A tryptophan on a target strand, one of several aromatic residues lining the site, lay against the CDR3 loop of the starting nanobody. The target was a DUF3841 domain-containing protein from Bacillales. All structures and effects on binding were computed, and none was tested experimentally.

Target sequence: MGTFWTIQSIEKWQEVKDIGYLTGAYDYVWPEFIEPYQWMVQQMKSRIKDCNQEDAPIWLWTERPDLRRSGHLGKGERGVLLKVDIDDKRVLLSDFQAWHFVLDGTYCNVEAKEDSELNLSSESIQRSWEKIFDLNYLYNHPEWGDCVIQGVTCNVFLHEITLEKEFISR

Starting nanobody sequence: EVQLVESGGGLVQPGGSLTLSCAASGSIFRRAIMAWYRQAPGKKRELVAGIFYSGRAYYADSVKGRFTISRDNAKNSVYLQMNSLRAEDTAVYYCAVETYGADPSAHWGQGTLVTVSS

In silico complex, binder last:
């Protein structure tokens, strides 16, 4: 059992209360990021027991976010900070900064190798993205070091969610 | 900490051109996606363009073909070339380190005003 946080719009929170569970949606995902998000969903299906959804990932903070920071939602938008209490086995952790290699569609070059030293085939590139989940490797690699931890999970039921705070995004 | 300073805004006539610059200083994330957003009075902030560390760019449909984003990774700088400007491009433009996921590290500049008016 672990504690996590997610930030959602007030409209999304009303939907969750109406239908009884939180899902991810692709509606606001930029077209360029749909394929990386689908790759993450396939990783979730293979790594999280009983995760069979086709919905977008539900993104989780592993530490309570600072709502005074800008950028959580659009400026002036109403949002909610939701606390999520679920089994740790339902959460797939990754390094946020390494995730950007997947978003970019480029080889996950955490070792800082020269391009001439890399196998840049499509298969090798996609295999390299799995490094984003190997937090021990990333943390201990001299070219990488400290990680910024993020999580993803499948659908979360309303009874697993606590409304912690409503806020206006800065 | 990261500081983002936008420059290059101003008054321009419809059909004109303008180049915005954003200088990032301090500790920047290794593979940051950099972006330009804009916000017109009474409207929500919207994405204009983004650029990956690799130089691969993406654009909002409303600016595609008219605006070009670029970056200089050695200088931690990002640029927005705006051509064929229209009245609806009038807004405060913000440089940002973009977040996609659950990262608390999003950072925004103070903005630079672009006014497109005859």
């Amino acid at each position: 059992m672990g504690t996590f946080w997610t930030i959602q719009s007030i409209e999304k929170w009303q939907e969750v209360k109406d239908i009884g569970y939180l899902t991810g949606a692709y509606d606001y995902v930029w077209p360029e990021f749909i394929e990386p998000y689908q790759w993450m969903v396939q990783q979730m299906k293979s790594r999280i027991k009983d995760c069979n959804q086709e919905d977008a990932p539900i993104w989780l903070w592993t530490e309570r976010p600072d709502l005074r920071r800008s950028g959580h939602l659009g400026k002036g938008e109403r949002g909610v900070l939701l606390k999520v209490d679920i089994d740790d086995k339902r959460v797939l952790l990754s390094d946020f900064q390494a995730w950007h290699f997947v978003l970019d569609g480029t080889y996950c070059n955490v070792e800082a190798k020269e391009d001439s030293e890399l196998n840049l085939s499509s298969e090798s590139i996609q295999r390299s993205w799995e490094k984003i989940f190997d937090l021990n490797y990333l943390y201990n690699h001299p070219e990488w070091g400290d990680c910024v931890i993020q999580g993803v999970t499948c659908n979360v039921f309303l009874h697993e969610i606590t409304l912690e705070k409503e806020f206006i995004s800065r | 900490e990261v500081q983002l300073v936008e420059s290059g805004g101003g008054l321009v006539q419809p059909g004109g051109s303008l180049t915005l610059s954003c200088a990032a200083s301090g500790s920047i994330f290794r593979r940051a996606i950099m972006a330009w957003y804009r916000q017109a009075p009474g409207k929500k902030r919207e994405l204009v363009a983004g650029i990956f560390y690799s130089g691969r760019a993406y654009y909002a449909d409303s600016v595609k073909g008219r605006f070009t984003i670029s970056r200089d990774n050695a200088k931690n700088s990002v640029y927005l070339q705006m051509n064929s400007l229209r009245a609806e491009d009038t807004a405060v433009y913000y440089c940002a380190v973009e977040t996609y996921g659950a990262d608390p590290s999003a950072h925004w500049g103070q903005g630079t005003l672009v006014t497109v008016s005859s």

Numbering is sequential along each chain, without an antibody scheme. The tryptophan, target Trp61, met binder Ala102 and Pro104. CDR2 covered target Phe33, Leu103 and Asp104, CDR1 reached target Gln97, His100 and Phe101, and the framework touched target Trp30. Each variant was built on and compared with the best design so far, called the reference.

## Variant 1: position 101

Mutating Gly101 to Tyr in CDR3 left predicted affinity about the same. The glycine had grazed target Tyr37, Trp59 and Gln150, and the tyrosine only brushed target Trp61, so the large ring added little packing. The starting design remained the reference.

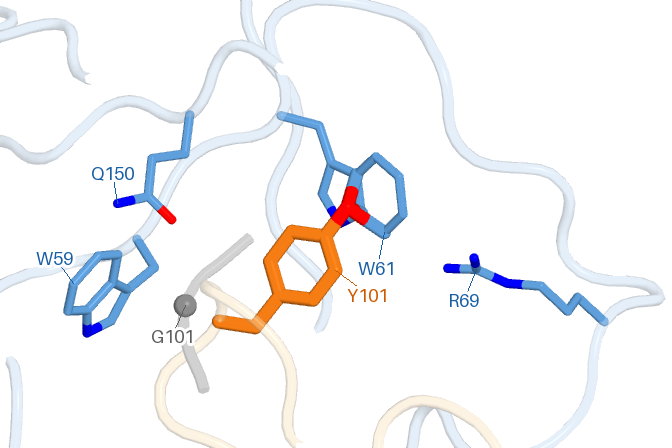
Gly101 to Tyr, with the old residue in gray, the new in orange, and target Trp59, Trp61, Arg69 and Gln150 in blue. Throughout, dashed lines are the polar contacts of just the one model drawn; some don't hold up in repeat predictions, and the text doesn't count them.

## Variant 2: positions 52 and 106

Phe52 to Gly in CDR2, together with Ala106 to Lys in CDR3, came out ahead in the prediction. Position 52 gave up packing against target Phe33, Leu103 and Asp104, while position 106 exchanged a backbone hydrogen bond to target Arg69 for a light touch on Gly71. The binder shifted, bringing its Tyr58 against target Trp30 and its Arg31 against target His100. The local losses did not explain the gain, and neither mutation could be credited alone. Both were carried forward.

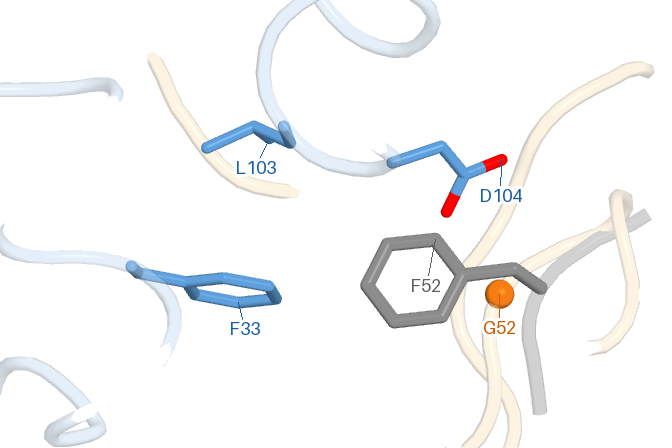
Phe52 to Gly, beside target Phe33, Leu103 and Asp104.

## Variant 3: position 104

With Pro104 to Ala in CDR3, predicted affinity increased. Both residues only skimmed target Gly71 and His72. Elsewhere, binder Phe29 settled against target Gln97 and His100, and binder Glu1 hydrogen-bonded to target Ser70. Releasing proline's backbone constraint may have let the binder seat better. Ala104 joined the reference.

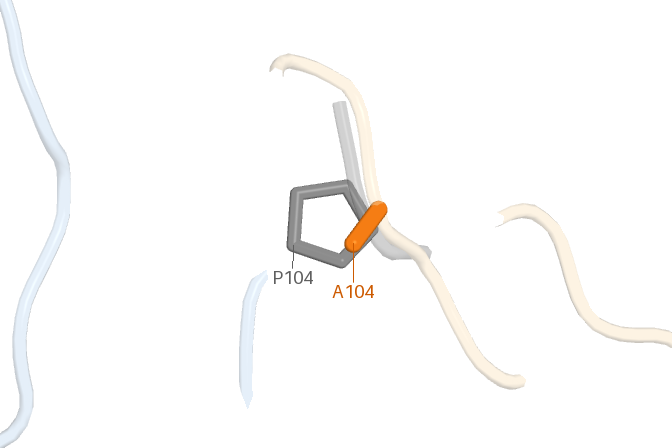
Pro104 to Ala, with no target residue near enough to be drawn.

## Variant 4: position 102

Ala102 to Pro in CDR3 underperformed badly in silico and was dropped. Proline preserved the packing against target Trp59, Leu60 and Trp61 and the backbone hydrogen bond to Trp61, but lost the one to target Gln150. Proline has no amide hydrogen to donate, which plausibly explained both the missing bond and the outcome.

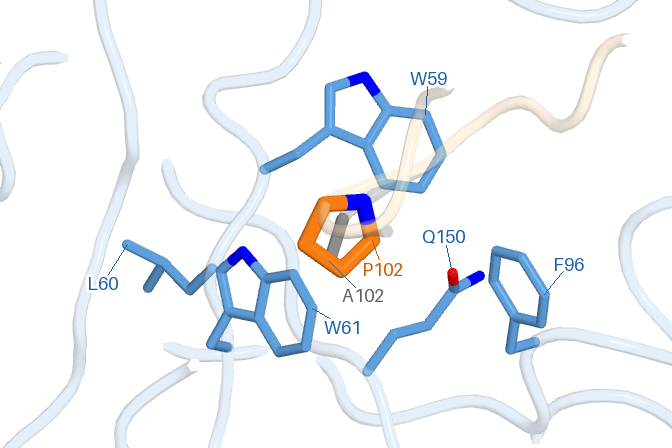
Ala102 to Pro, among target Trp59, Leu60, Trp61, Phe96 and Gln150.

## Variant 5: position 101

The variant carrying Gly101 to Gln was predicted to bind far more weakly. Where glycine had made only glancing contacts, glutamine lay against target Trp59 and hydrogen-bonded to its backbone. The binder moved, however, pulling its Phe29 off target Phe96 and Gln97 and its Glu1 off target Ser70. Accommodating the side chain apparently cost more than it returned, and Gly101 stayed.

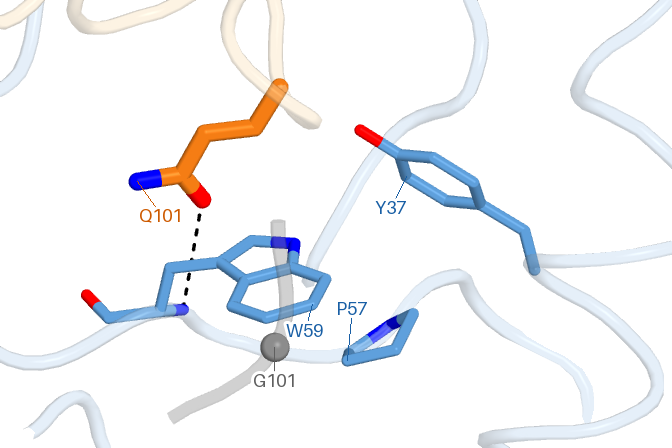
Gly101 to Gln near target Tyr37, Pro57 and Trp59, with the old binder overlaid on the new pose.

## Variant 6: positions 101 and 102

Combining Gly101 to Ile with Ala102 to Met sharply decreased predicted affinity. Isoleucine rested on target Trp59, and methionine on target Trp61, Phe96 and Gln150, but the pose changed and position 102 lost its backbone hydrogen bonds to Trp61 and Gln150. Hydrophobic bulk seemed a poor substitute for those bonds, although the two mutations could not be separated. Neither was kept.

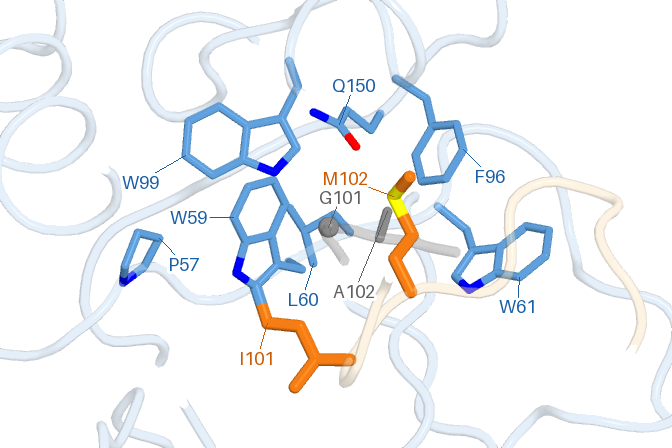
Gly101 to Ile and Ala102 to Met, with target residues including Trp59, Trp61, Phe96 and Gln150.

## Variant 7: position 35

Ala35 to Phe, at the end of CDR1, came out behind in the prediction. Both side chains contacted target Trp30, but with phenylalanine that tryptophan lost its packing with binder Ile33 and its hydrogen bond with binder Tyr37. The larger ring may have crowded its neighbors. Ala35 was retained.

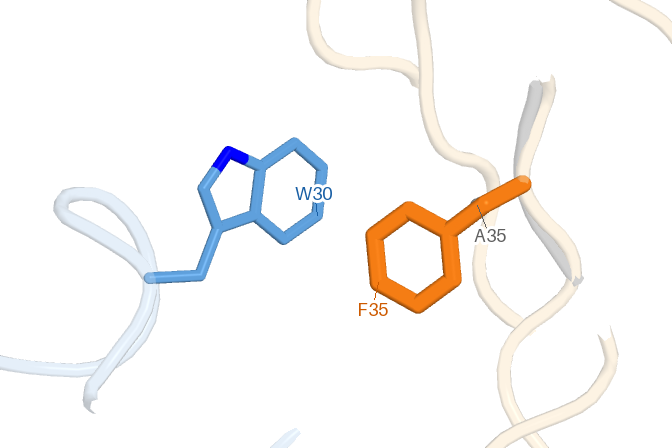
Ala35 to Phe, next to target Trp30.

## Variant 8: positions 101 and 102

Gly101 to Phe paired with Ala102 to His fell far behind in the prediction. Phenylalanine packed against target Trp59, Phe96 and Gln150, and histidine hydrogen-bonded to target Trp61. Yet the binder shifted, and the backbone bonds from position 102 disappeared again, suggesting that this bulky pair displaced the loop from the target strands. The reference was unchanged.

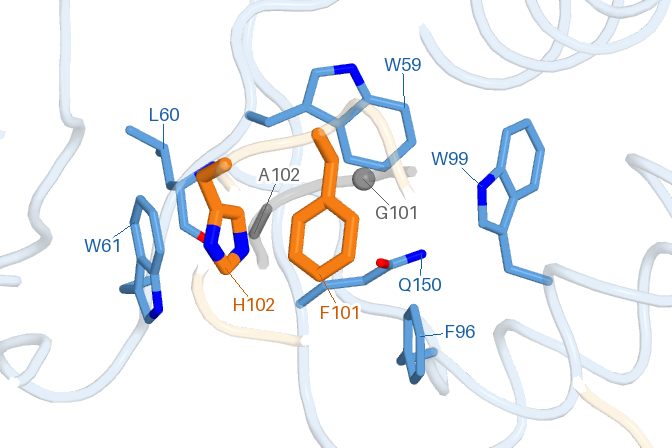
Gly101 to Phe and Ala102 to His, among target Trp59, Leu60, Trp61, Phe96, Trp99 and Gln150.

## Variant 9: position 99

Predicted affinity decreased with Thr99 to Ser in CDR3. Serine still contacted target Phe96, but the pose moved, separating binder Phe29 from target Gln97, and binder Ile33 and Tyr37 from target Trp30. Threonine's branching methyl group may have helped hold the loop in shape. Thr99 was kept.

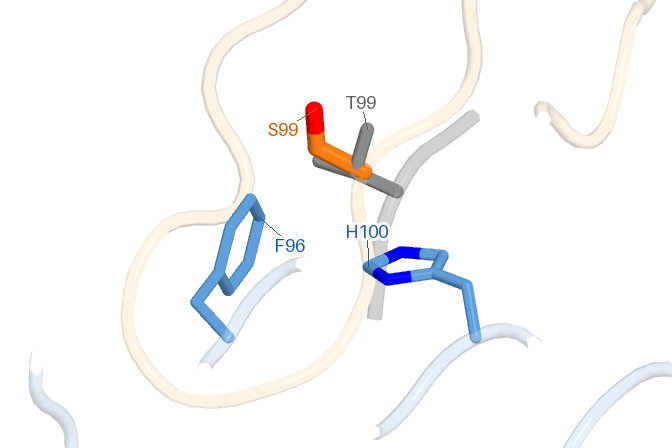
Thr99 to Ser, beside target Phe96 and His100.

## Variant 10: position 101

Changing Gly101 to Leu greatly decreased predicted affinity. Leucine packed against target Tyr37 and made a backbone hydrogen bond to it, but the repositioned binder lost the same Glu1 and Phe29 contacts as with glutamine. Since tyrosine had been tolerated in the starting design, size alone was not the explanation; the loop containing Ala104 and Lys106 may have been less accommodating. The mutation was discarded.

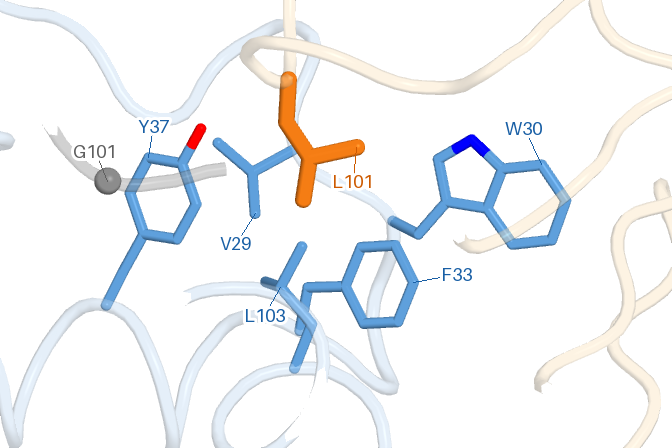
Gly101 to Leu near target Val29, Trp30, Phe33, Tyr37 and Leu103, with the old binder overlaid on the new pose.

## Variant 11: position 106

Lys106 to Leu underperformed in silico by a wide margin. In the reference, the lysine's backbone hydrogen-bonded to that of target Gly71, whereas leucine merely brushed target Ser70 and Gly71 in an altered pose. Leucine has the same backbone groups, so the side chain's effect was probably indirect, perhaps reflecting a preference for a flexible, charged residue beside this target loop. Lys106 stayed.

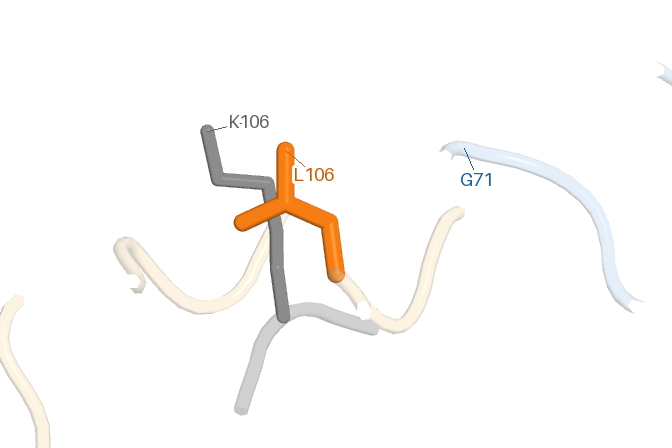
Lys106 to Leu near target Gly71, with the old binder overlaid on the new pose.

## Variant 12: position 52

With Gly52 to Phe, the binder was predicted to bind more tightly. Glycine had scarcely reached target Asp104, while the restored ring packed against target Phe33, Leu103 and Asp104, a partly hydrophobic helical surface. This apparently outweighed contacts lost at target Trp30. The result also suggested that Lys106 had driven the gain in variant 2, although position 104 had changed since. This variant became the reference.

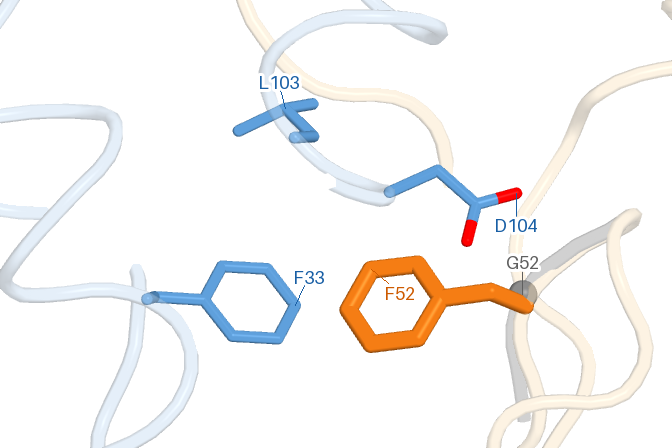
Gly52 to Phe, beside target Phe33, Leu103 and Asp104.

## Variant 13: positions 102 and 103

Ala102 to Pro with Asp103 to Gly came out far behind in the prediction. Proline again removed the backbone hydrogen bond to target Gln150. Glycine gave up the aspartate's salt bridge with target Arg69 and most of its contact with target Trp61 and Phe96. Given variant 4, proline alone could have accounted for the decline. Neither mutation was adopted.

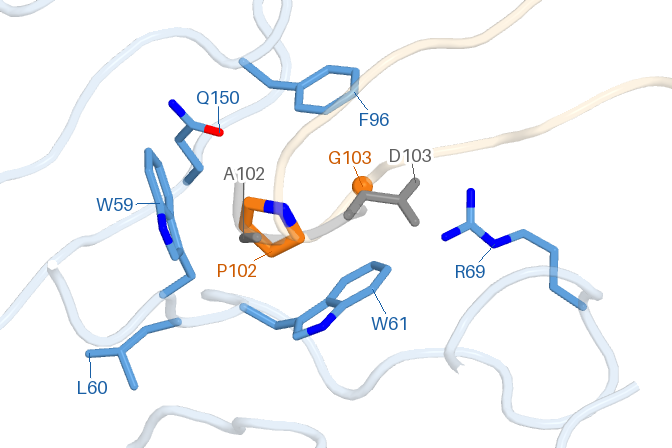
Ala102 to Pro and Asp103 to Gly, among target Trp59, Leu60, Trp61, Arg69, Phe96 and Gln150.

## Variant 14: position 52

The Phe52 to Leu variant was predicted to bind more weakly. Leucine maintained contact with target Phe33 and Asp104 but no longer packed against Leu103, and binder Tyr58 parted from target Phe33. A new salt bridge between binder Arg31 and target Asp104 did not compensate. The broad aromatic ring probably covered this patch better, and it was retained.

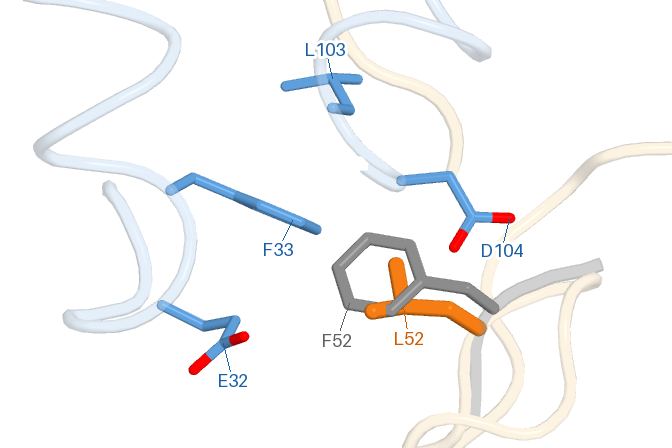
Phe52 to Leu, beside target Glu32, Phe33, Leu103 and Asp104.

## Variant 15: position 102

Ala102 to Ser performed about level with the reference in silico. Serine kept the backbone hydrogen bonds to target Trp61 and Gln150, added a side-chain bond to Gln150, and lost packing against target Trp59. A small residue that preserved the backbone bonds appeared sufficient. Ala102 remained.

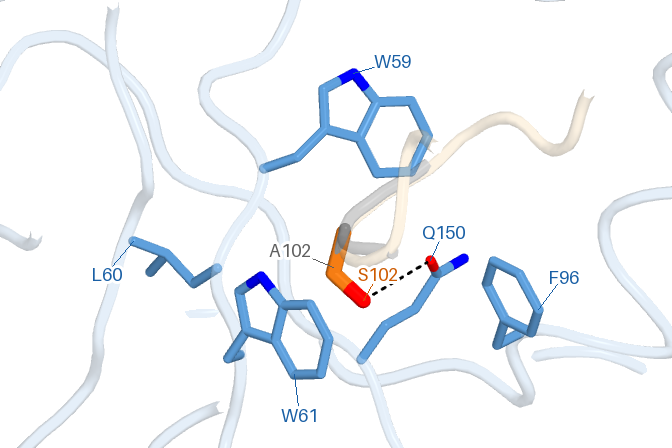
Ala102 to Ser, among target Trp59, Leu60, Trp61, Phe96 and Gln150.

## Variant 16: position 103

Asp103 to Gly alone left predicted affinity essentially unchanged. The salt bridge with target Arg69 vanished and contact with target Trp61 and Phe96 became marginal, so these interactions seemed to offer little net benefit. This further implicated proline in variant 13. The reference kept Asp103.

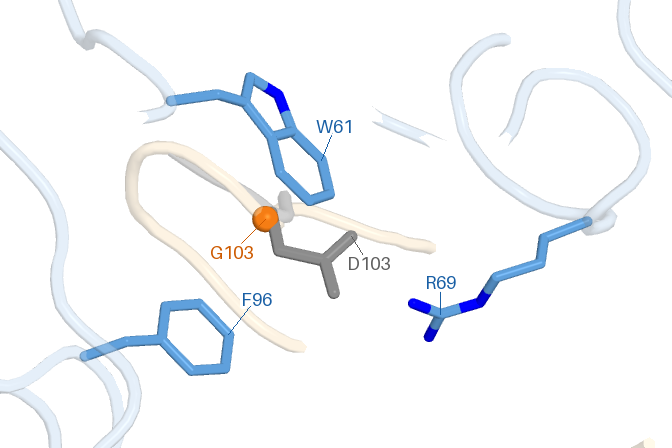
Asp103 to Gly, beside target Trp61, Arg69 and Phe96.

## The resulting design

Variant 12 was the best overall and came out far ahead of the starting nanobody in the prediction, with a confidently modeled interface. It differed from the start only by Pro104 to Ala and Ala106 to Lys.

Final sequence: EVQLVESGGGLVQPGGSLTLSCAASGSIFRRAIMAWYRQAPGKKRELVAGIFYSGRAYYADSVKGRFTISRDNAKNSVYLQMNSLRAEDTAVYYCAVETYGADASKHWGQGTLVTVSS

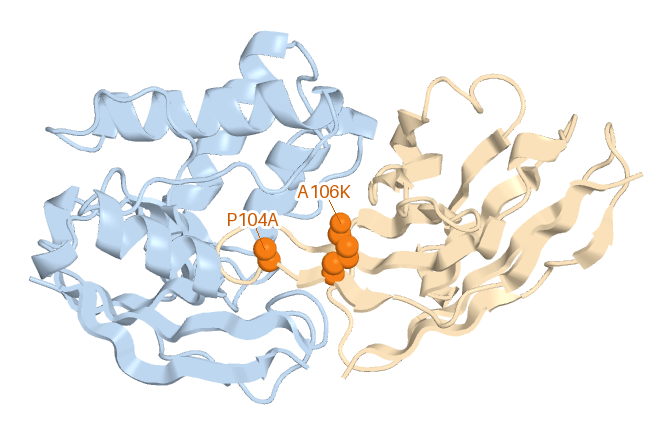
The final complex, with the target in pale blue, the binder in pale orange, and side chains that differ from the start as orange spheres.

The predictions favored a CDR3 lying close against the target strands, with alanine or serine at binder position 102 making backbone hydrogen bonds to target Trp61 and Gln150. Around it, they favored threonine over serine at 99, glycine at 101, alanine over proline at 104 and lysine at 106, while the salt bridge from 103 was dispensable. In CDR2, they preferred an aromatic ring at 52 spanning target Phe33, Leu103 and Asp104. Binder Phe29, Tyr58 and Tyr100 added aromatic packing, and Ser54 and Arg56 hydrogen-bonded to target Asp104, although none of these was varied.

The predictions disfavored proline at binder position 102, bulky pairs at 101 and 102, glutamine or leucine at 101, phenylalanine at 35, and leucine at 52 or 106. Extra local contacts in CDR3 did not raise predicted affinity when they displaced the rest of the binder.